Scientist: The target is the YajA protein from Pseudomonadota, possibly just one domain of it: MKSKPTPEQVKAARIAAGLSLKEAADTFGYQLNSWQMKESAGKASRSLSIGEYEYLLLLANQHPEYKIVKK

The starting antibody Fv, numbered sequentially along each chain, is: VH: QVQLVQSGPEVKKPGASVKVSCKASGYNVLKYYMSWVRQAPGQGLEWLGWINFYNGNTNYAQKFQGRVTMTTDTSTSTASMELRSLRSDDTAVYYCARRPSPGYLTTSAALHYALDPWGQGTLVTVSS VL: DIQMTQSPVSLSASVGDRVTITCRASQSIERVLNWYQQKPGRAPKLLIYYTDRLQTGGPSRFSGRGSETEFSLTISSLQPEDFATYYCQQGFGRPWTFGQGTKLEIK

A model of the two together, with the target as the first chain:
């Protein structure tokens, strides 16, 4: 069963995808500060959803089961 | 137990090619990249590139672009690195090292792109 | 490319000494800085990851600290088995690069 990613997992996936903090926020439709909280281990942190993390892993070419193929 | 076991030492002449293999055990190779790093005698560490086990995608250091090919065989959990057009300054110990992936791995080292573990190394000697 | 500059290149110290090795990145690496220990004739071994996290099973006398570009590895009380070369490595920007190494000799 899949669980929501930890802040460290989100940061690692963003780095693997080659995205800056702002690029990641823009890609997923978040304000920059909101994205930064997804990578923060503090009590105010908010996790990416499971679906959002799956997409981030696909962008990073690190999803265990699937890859993105351009049409 | 996670292990990376590399092929034995090689002696080559300039202009030849060498292929070094690295057999992984004790983990799901599809969730990791394999990185290749070399060390010339008495010198520091130099990254050559990496390969993604689950899709075969590669990233080569620009210095080696055109001379290096990395491949995987998922059925045997083996990564291979071939270096062509060898020169005497390619004499080095060649290491495979597991590159962590952010996937669903929970180990902290895996999430920070640390190389762990390393293979035992393969000495490649290029003599004219 | 992100350049990693270590200092000193080499040093000698006595058992029991406190030793500090530094590593500077040419740009911010968001704390993604790892340290390796390599003994002669052996493969490098991961010692510290993400600036200050000790790898499982590593001796507690090793510690790391750092900021965006300046990092250090400290051995609080040097032991004979700590004779090795130490490398820093950034895992933030491709290509992933290493410092040139610091050789630690025990007197």
């Amino acid at each position: 069963m899949k669980s929501k990613p930890t802040p460290e997992q989100v940061k690692a996936a963003r780095i693997a995808a080659g995205l800056s903090l702002k690029e990641a926020a823009d890609t997923f439709g978040y304000q920059l500060n909101s994205w930064q909280m997804k990578e923060s281990a503090g009590k105010a942190s908010r996790s990416l959803s499971i679906g959002e993390y799956e997409y981030l892993l696909l962008l990073a070419n690190q999803h265990p089961e699937y890859k993105i193929v351009k049409k | 137990q996670v292990q990376l076991v590399q092929s034995g030492p090689e002696v080559k002449k300039p202009g030849a090619s060498v292929k070094v293999s690295c057999k992984a055990s004790g983990y799901n190779v599809l969730k990791y990249y394999m990185s290749w790093v070399r060390q010339a005698p008495g010198q520091g560490l130099e990254w050559l590139g990496w390969i993604n086990f689950y899709n075969g995608n590669t990233n080569y250091a620009q210095k080696f672009q055109g001379r290096v090919t990395m491949t995987t065989d998922t059925s045997t959990s083996t990564a291979s690195m071939e270096l062509r057009s060898l020169r005497s300054d390619d004499t080095a110990v060649y290491y495979c090292a597991r590159r962590p992936s952010p996937g669903y791995l929970t180990t902290s080292a895996a999430l920070h792109y640390a190389l762990d573990p390393w293979g035992q190394g393969t000495l490649v000697t290029v003599s004219s | 490319d992100i350049q990693m500059t270590q200092s000193p290149v080499s040093l000698s110290a006595s058992v029991g000494d406190r030793v500090t090795i530094t590593c500077r990145a040419s740009q911010s690496i968001e704390r993604v800085l790892n340290w390796y220990q390599q003994k002669p004739g052996r493969a490098p071994k991961l010692l510290i990851y993400y600036t200050d996290r000790l790898q499982t099973g590593g001796p507690s006398r090793f510690s790391g600290r750092g900021s965006e570009t300046e990092f250090s590895l400290t051995i609080s009380s040097l032991q004979p088995e700590d004779f090795a070369t130490y490398y820093c490595q950034q895992g933030f920007g491709r290509p992933w690069t290493f410092g040139q190494g610091t050789k630690l000799e025990i007197k």

All structures and effects here are computed predictions, and none is confirmed by experiment.

The first trial changes heavy-chain asparagine 52 to leucine, tyrosine 54 to serine and serine 101 to alanine. What happens?

Colleague: Asn52 hydrogen-bonds to the backbone of target Asn61, while Tyr54 and Ser101 only graze target Tyr66 and Gln62, respectively. The variant ranks better and becomes the incumbent. Leu52 and Ala101 make faint contact and Ser54 nothing lasting, but heavy-chain Ala109 now meets target Glu8 and Gln9, and heavy-chain His112 meets target Ala12. CDR-H3 may be settling differently, though no single swap can take the credit.

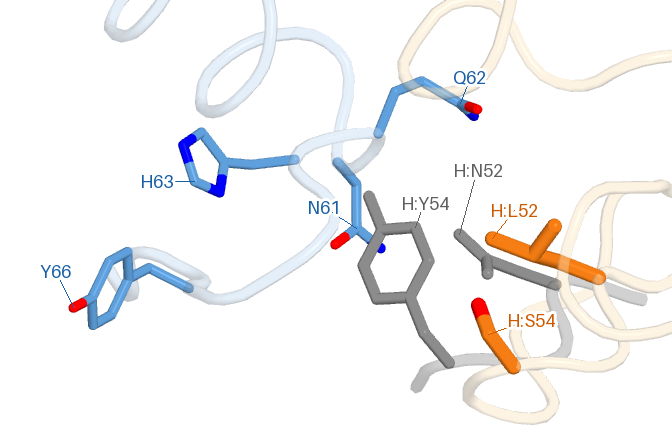
Heavy-chain tyrosine 54 to serine and asparagine 52 to leucine near target Asn61, Gln62, His63 and Tyr66, with old side chains gray, new ones orange and target residues blue. Each close-up shows one of several predicted models, with close polar atoms joined by dashes; the description keeps to bonds found in a majority of the models.

Scientist: What about heavy-chain proline 102 to glycine, glycine 103 to arginine and serine 108 to asparagine?

Colleague: In CDR-H3, Pro102 rests against target Ala12 and Gln62. Gly103 brushes target Leu57, Gln62 and Pro64, and Ser108 brushes target Glu8. The predicted effect is negative, and the complex cannot be placed reliably. Losing proline's rigidity or crowding the glycine site could be responsible.

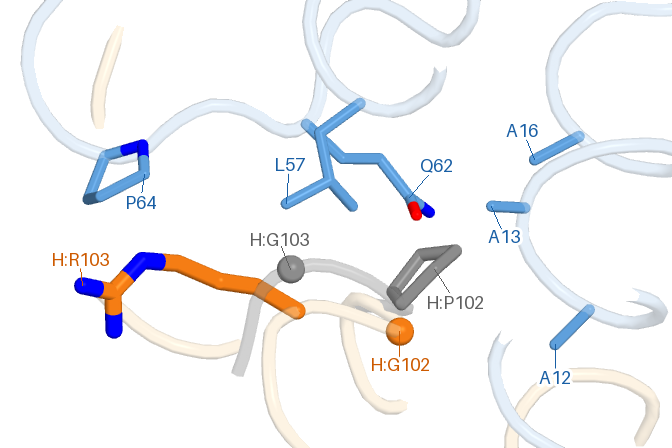
Heavy-chain glycine 103 to arginine and proline 102 to glycine, with target Ala12, Leu57, Gln62 and Pro64.

Scientist: And heavy-chain asparagine 55 to aspartate and alanine 101 to serine, with light-chain arginine 53 to glutamate?

Colleague: Asn55 and Ala101 lightly touch target Asn61 and Gln62, and Arg53 forms a salt bridge with target Glu8. This ranks far worse, with no dependable binding geometry. Putting a negative charge opposite Glu8 is a plausible cause, but it is not tested alone.

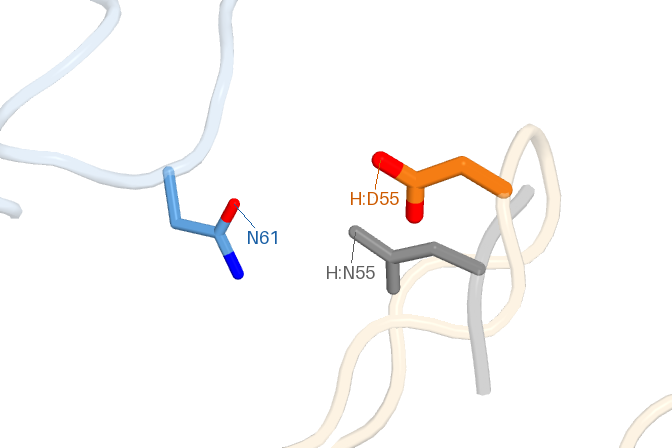
Heavy-chain asparagine 55 to aspartate beside target Asn61.

Scientist: How does light-chain proline 95 to threonine fare?

Colleague: Pro95, in CDR-L3, has no regular contact with the target. The swap is predicted to be strongly beneficial and is carried forward. Thr95 stays off the target too, yet the interface shifts. Heavy-chain Trp50 and the Thr58 backbone engage target Asn61, and heavy-chain Asn55 reaches target Pro64, while heavy-chain Tyr104 and Ala109 lose some packing. Removing proline's constraint may let the loops seat differently, an indirect effect that the contacts cannot confirm.

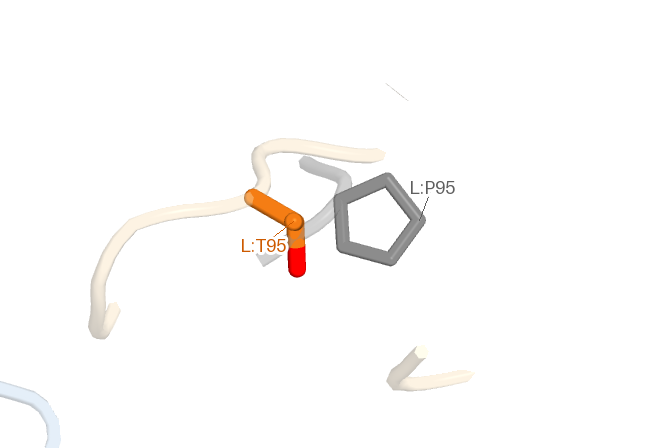
Light-chain proline 95 to threonine, with the old binder laid onto the new pose and no target residue close enough to draw.

Scientist: Next is heavy-chain asparagine 57 to glutamine, with light-chain glycine 91 to asparagine and phenylalanine 92 to tryptophan.

Colleague: Asn57 packs against and hydrogen-bonds to target Asn61. Gly91 skims target Ile15, and Phe92 covers target Ile15, Gly18 and Leu19. The variant underperforms in silico. Those contacts survive, and Gln57 even reaches target Lys67, but the heavy-chain Thr58 backbone bond to target Asn61 disappears. The longer glutamine might displace its neighbor, although any of the three could be at fault.

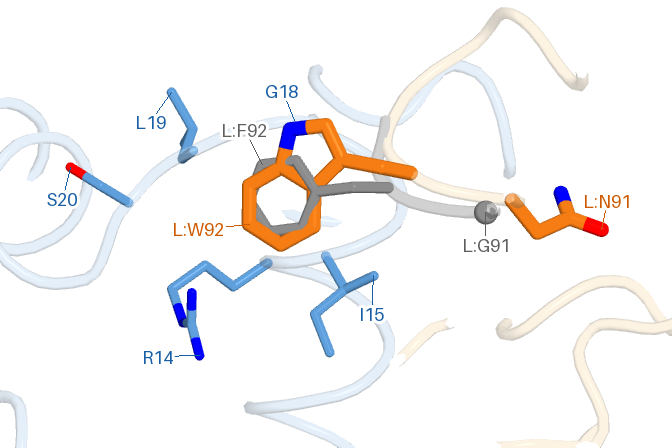
Light-chain phenylalanine 92 to tryptophan and glycine 91 to asparagine, with target Arg14, Ile15, Gly18 and Leu19.

Scientist: What of heavy-chain leucine 52 to isoleucine, asparagine 55 to serine and alanine 101 to proline?

Colleague: Leu52 now lies against target Gln62, which Ala101 grazes. Asn55 bonds to the target's His63 backbone and packs against its Pro64. Together the swaps are expected to help, and all three join the incumbent. Ile52 keeps the Gln62 contact, while Ser55 and Pro101 touch little or nothing. Some packing is lost nearby, but heavy-chain Asn57 gains bonds to the target backbone at Asn61 and His63, and the heavy-chain Gly103 backbone bonds to target Gln9. Perhaps the smaller serine makes room for Asn57 while proline steadies CDR-H3.

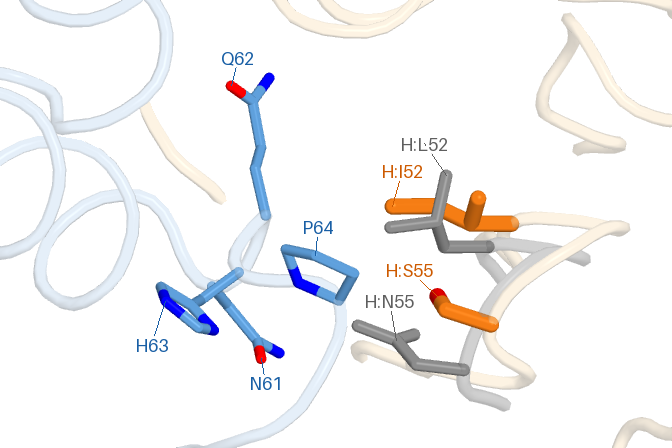
Heavy-chain asparagine 55 to serine and leucine 52 to isoleucine, with target Asn61, Gln62, His63 and Pro64.

Scientist: Then heavy-chain isoleucine 52 to asparagine, leucine 105 to valine and alanine 110 to leucine?

Colleague: Of these, only Ile52 holds a contact, with target Gln62. The result ranks worse. None of the new residues stays on the target. Heavy-chain Tyr33 and Pro102 also let go of Gln62, and heavy-chain Asn57 loses its bond to target His63. A nonpolar residue at 52 may support this whole patch, which fits the earlier trials, though that position never changes alone.

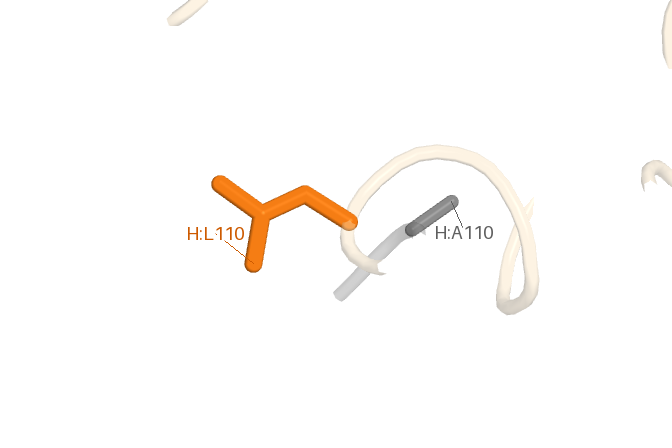
Heavy-chain alanine 110 to leucine, with no target residue near enough to show.

Scientist: What does light-chain glycine 93 to tryptophan do?

Colleague: Gly93 makes a backbone-to-backbone hydrogen bond with target Ile15. The predicted effect is strongly negative. Trp93 leans on target Gly18, but that bond is gone. Light-chain Phe92 loses Gly18, and light-chain Arg94 loses both its backbone bond to target Ala16 and its packing against target Ala60. Glycine probably permits a close approach or backbone shape that a side chain disrupts.

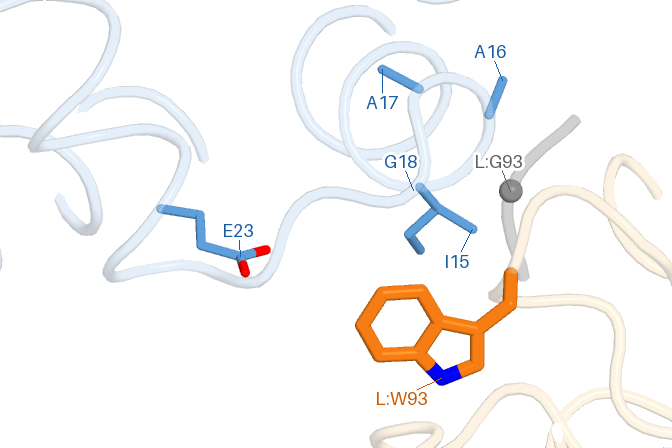
Light-chain glycine 93 to tryptophan, with target Ile15, Ala16, Ala17 and Gly18.

Scientist: Consider heavy-chain threonine 107 to serine and alanine 110 to leucine, plus light-chain arginine 31 to lysine.

Colleague: Thr107 just reaches target Glu8, and the other two have no consistent partner on the target. The combination is expected to hurt. All three replacements stay clear of the target, and heavy-chain Asn57 drops a hydrogen bond to target Asn61. The contacts do not explain how these swaps would cause that.

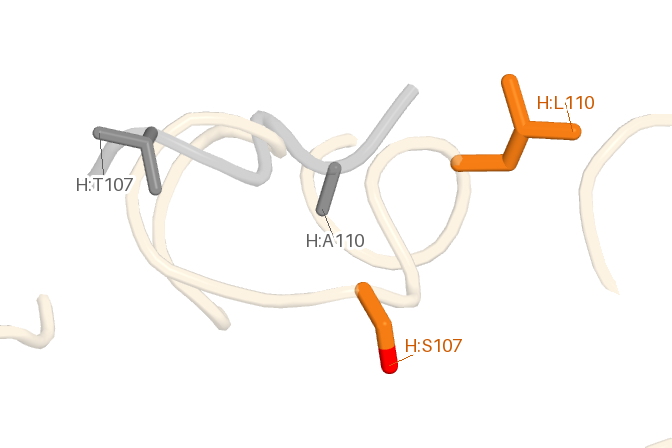
Heavy-chain threonine 107 to serine and alanine 110 to leucine, with the old binder laid onto the new pose and no target residue in drawing range.

Scientist: And heavy-chain tyrosine 104 to tryptophan, with light-chain glycine 93 to glutamate and arginine 94 to lysine?

Colleague: Tyr104 sits against target Leu57, Gln62 and Pro64 and bonds to the Gln62 backbone. Gly93 and Arg94 pair with the target backbone at Ile15 and Ala16, and Arg94 also contacts target Ala60. The variant underperforms badly in silico and yields no trustworthy arrangement. Losing Gly93 could suffice, as the previous swap there suggests, but the larger ring at 104 may contribute.

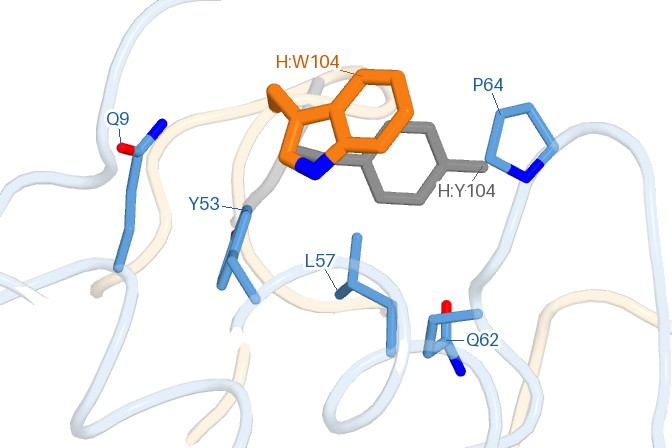
Heavy-chain tyrosine 104 to tryptophan, with target Tyr53, Leu57, Gln62 and Pro64.

Scientist: How about heavy-chain arginine 99 to lysine?

Colleague: Arg99, in CDR-H3, makes no sustained target contact. The swap is predicted to be neutral, so the incumbent stays. Lys99 makes none either, and it keeps the positive charge, so presumably little changes.

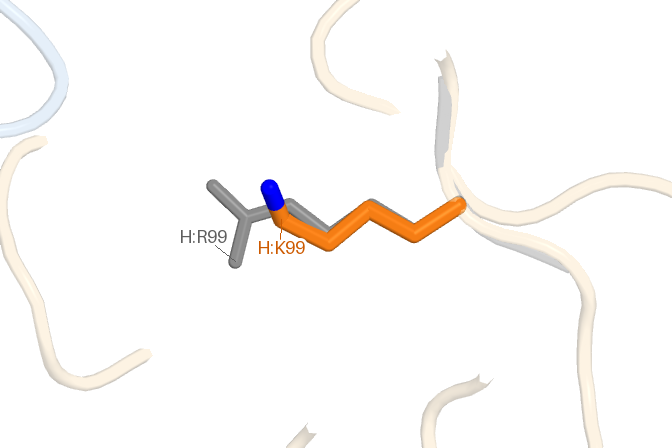
Heavy-chain arginine 99 to lysine, with no target residue close enough to appear.

Scientist: And heavy-chain threonine 107 to serine by itself?

Colleague: Thr107 has only its glancing contact with target Glu8. The variant ranks about the same and is not kept. Ser107 brushes target Thr6 instead, which suggests that threonine's methyl group matters little here.

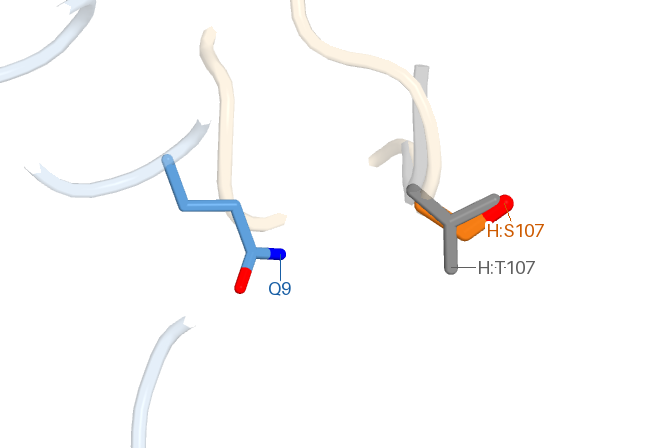
Heavy-chain threonine 107 to serine near target Gln9.

Scientist: What follows from heavy-chain asparagine 59 to phenylalanine, tyrosine 104 to phenylalanine and threonine 107 to alanine?

Colleague: Asn59 grazes target Asn61, and Thr107 grazes target Glu8. Tyr104 has its packing around target Leu57, Gln62 and Pro64, plus the bond to the Gln62 backbone. The net predicted effect is negligible, leaving the incumbent in place. Phe59 still only grazes Asn61. Phe104 retains Gln62 and Pro64 but loses Leu57 and the hydrogen bond, and heavy-chain Asn57 loses a bond to Asn61. The Ala107 backbone gains one to target Thr6. Either tyrosine's hydroxyl is dispensable or gains and losses cancel.

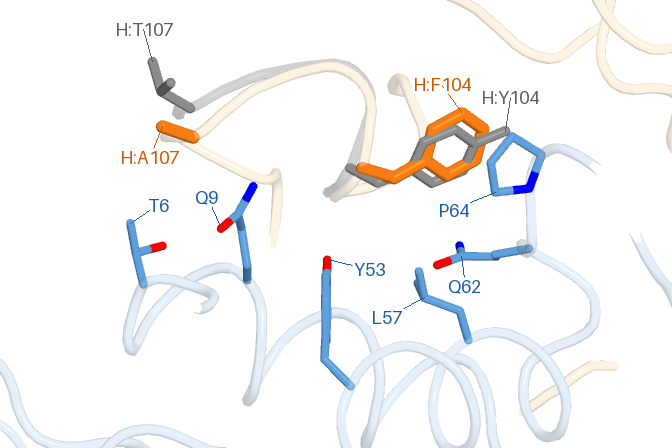
Heavy-chain tyrosine 104 to phenylalanine and threonine 107 to alanine, with target Thr6, Leu57, Gln62 and Pro64.

Scientist: What about light-chain glutamate 30 to glutamine, glycine 91 to proline and phenylalanine 92 to tyrosine?

Colleague: Glu30, in CDR-L1, forms a salt bridge with target Arg14. Gly91 lightly touches target Ile15, and Phe92 spans target Ile15, Gly18 and Leu19. This set is predicted to be strongly deleterious, and how it would dock is uncertain. It removes a paired charge, constrains the backbone and adds a hydroxyl at a largely nonpolar patch, any of which might be costly.

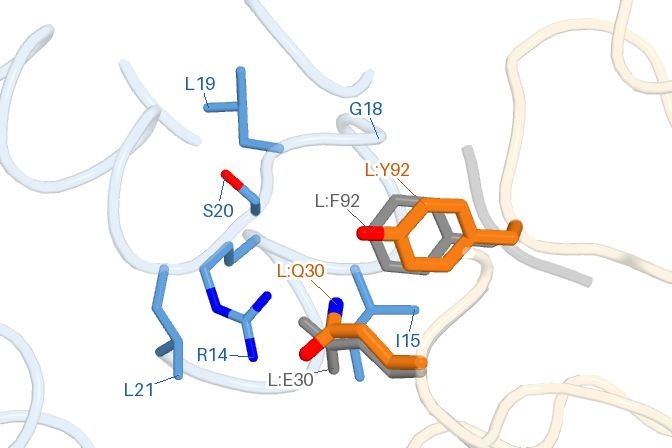
Light-chain phenylalanine 92 to tyrosine and glutamate 30 to glutamine, laid onto the earlier design's pose, with target Arg14, Ile15, Gly18 and Leu19.

Scientist: And heavy-chain alanine 110 to leucine alone?

Colleague: Ala110 has no stable target contact. The swap makes about no difference in silico and is left out. Leu110 also stays off the target. Light-chain Tyr50 gains a bond to target Lys11, while heavy-chain Thr106 loses target Gln9 and light-chain Arg94 loses target Ala60. Since this swap and serine at 107 are each neutral, their earlier setback with light-chain Lys31 probably reflects that lysine or the combination.

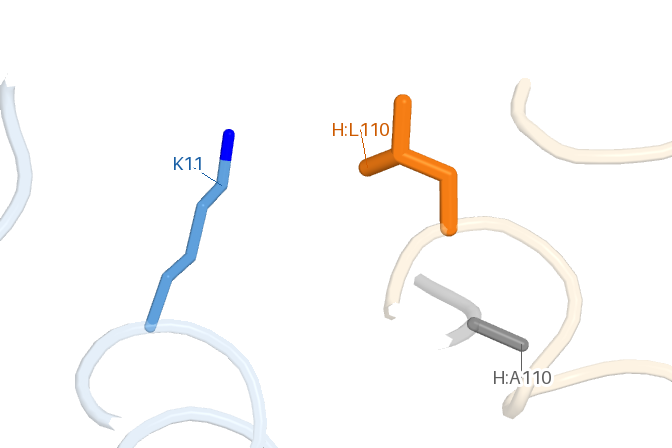
Heavy-chain alanine 110 to leucine near target Lys11.

Scientist: What happens with heavy-chain serine 108 to glycine, plus light-chain glycine 91 to valine and glycine 93 to proline?

Colleague: Ser108 and Gly91 make marginal contact with target Glu8 and Ile15, and Gly93 has its backbone bond to Ile15. The variant ranks far worse, with no credible placement on the target. Proline lacks a backbone NH and valine adds branched bulk, so CDR-L3 may no longer fit. Every variant replacing either glycine fares worse, although only position 93 is tested alone.

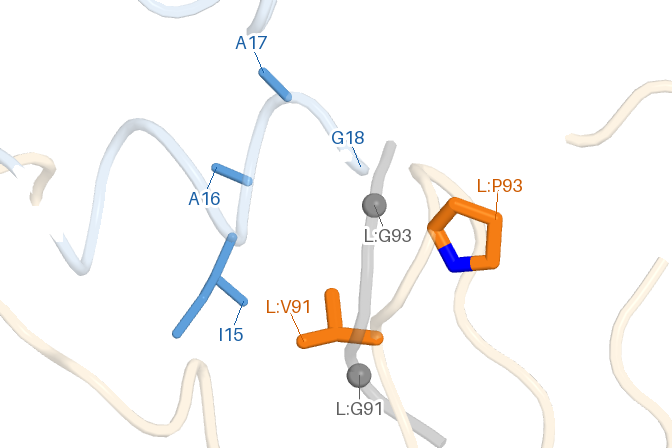
Light-chain glycine 93 to proline and glycine 91 to valine, with target Ile15, Ala16, Ala17 and Gly18.

Scientist: Which design is best overall?

Colleague: The incumbent from the sixth trial, carrying heavy-chain Ile52, Ser54, Ser55 and Pro101 and light-chain Thr95. It ranks far better than the start, with moderate confidence in its predicted interface: VH: QVQLVQSGPEVKKPGASVKVSCKASGYNVLKYYMSWVRQAPGQGLEWLGWIIFSSGNTNYAQKFQGRVTMTTDTSTSTASMELRSLRSDDTAVYYCARRPPPGYLTTSAALHYALDPWGQGTLVTVSS VL: DIQMTQSPVSLSASVGDRVTITCRASQSIERVLNWYQQKPGRAPKLLIYYTDRLQTGGPSRFSGRGSETEFSLTISSLQPEDFATYYCQQGFGRTWTFGQGTKLEIK

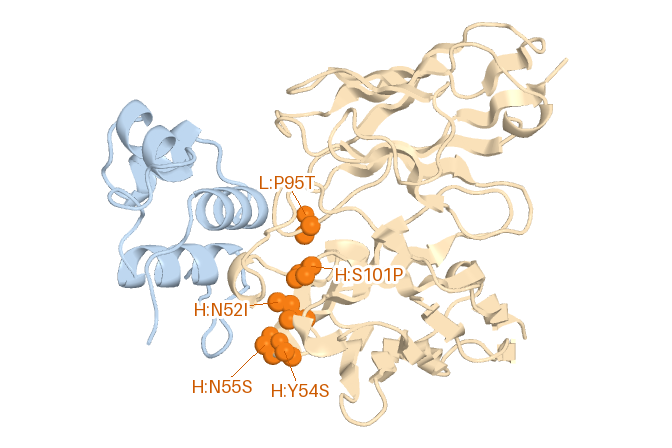
The final complex, with the target pale blue, the binder pale orange and side chains that differ from the start as orange spheres.

Scientist: So what does this target want from a binder?

Colleague: The predictions favor gripping two regions. At the target's Asn61 to Pro64 loop, they favor hydrogen bonds from heavy-chain Tyr33, Asn57 and the Thr58 backbone, packing from heavy-chain Trp50 and Pro102, a nonpolar side chain at heavy-chain 52, and tyrosine or perhaps phenylalanine at heavy-chain 104.

Along the target's helix from Glu8 to Ala17, the heavy-chain Gly103 and Thr106 backbones bond to Gln9, while heavy-chain Leu111 and Tyr113 and light-chain Val32 and Phe92 cover the patch around Ala12 and Ile15. An acidic light-chain residue 30 complements target Arg14. Light-chain Gly93 and Arg94 pair with the target backbone, and threonine is favored over proline at light-chain 95.

The predictions argue most clearly against replacing light-chain Gly93. On evidence from combined swaps only, they also discourage replacing light-chain Gly91, loosening or crowding heavy-chain 102 and 103, and placing a negative charge opposite target Glu8.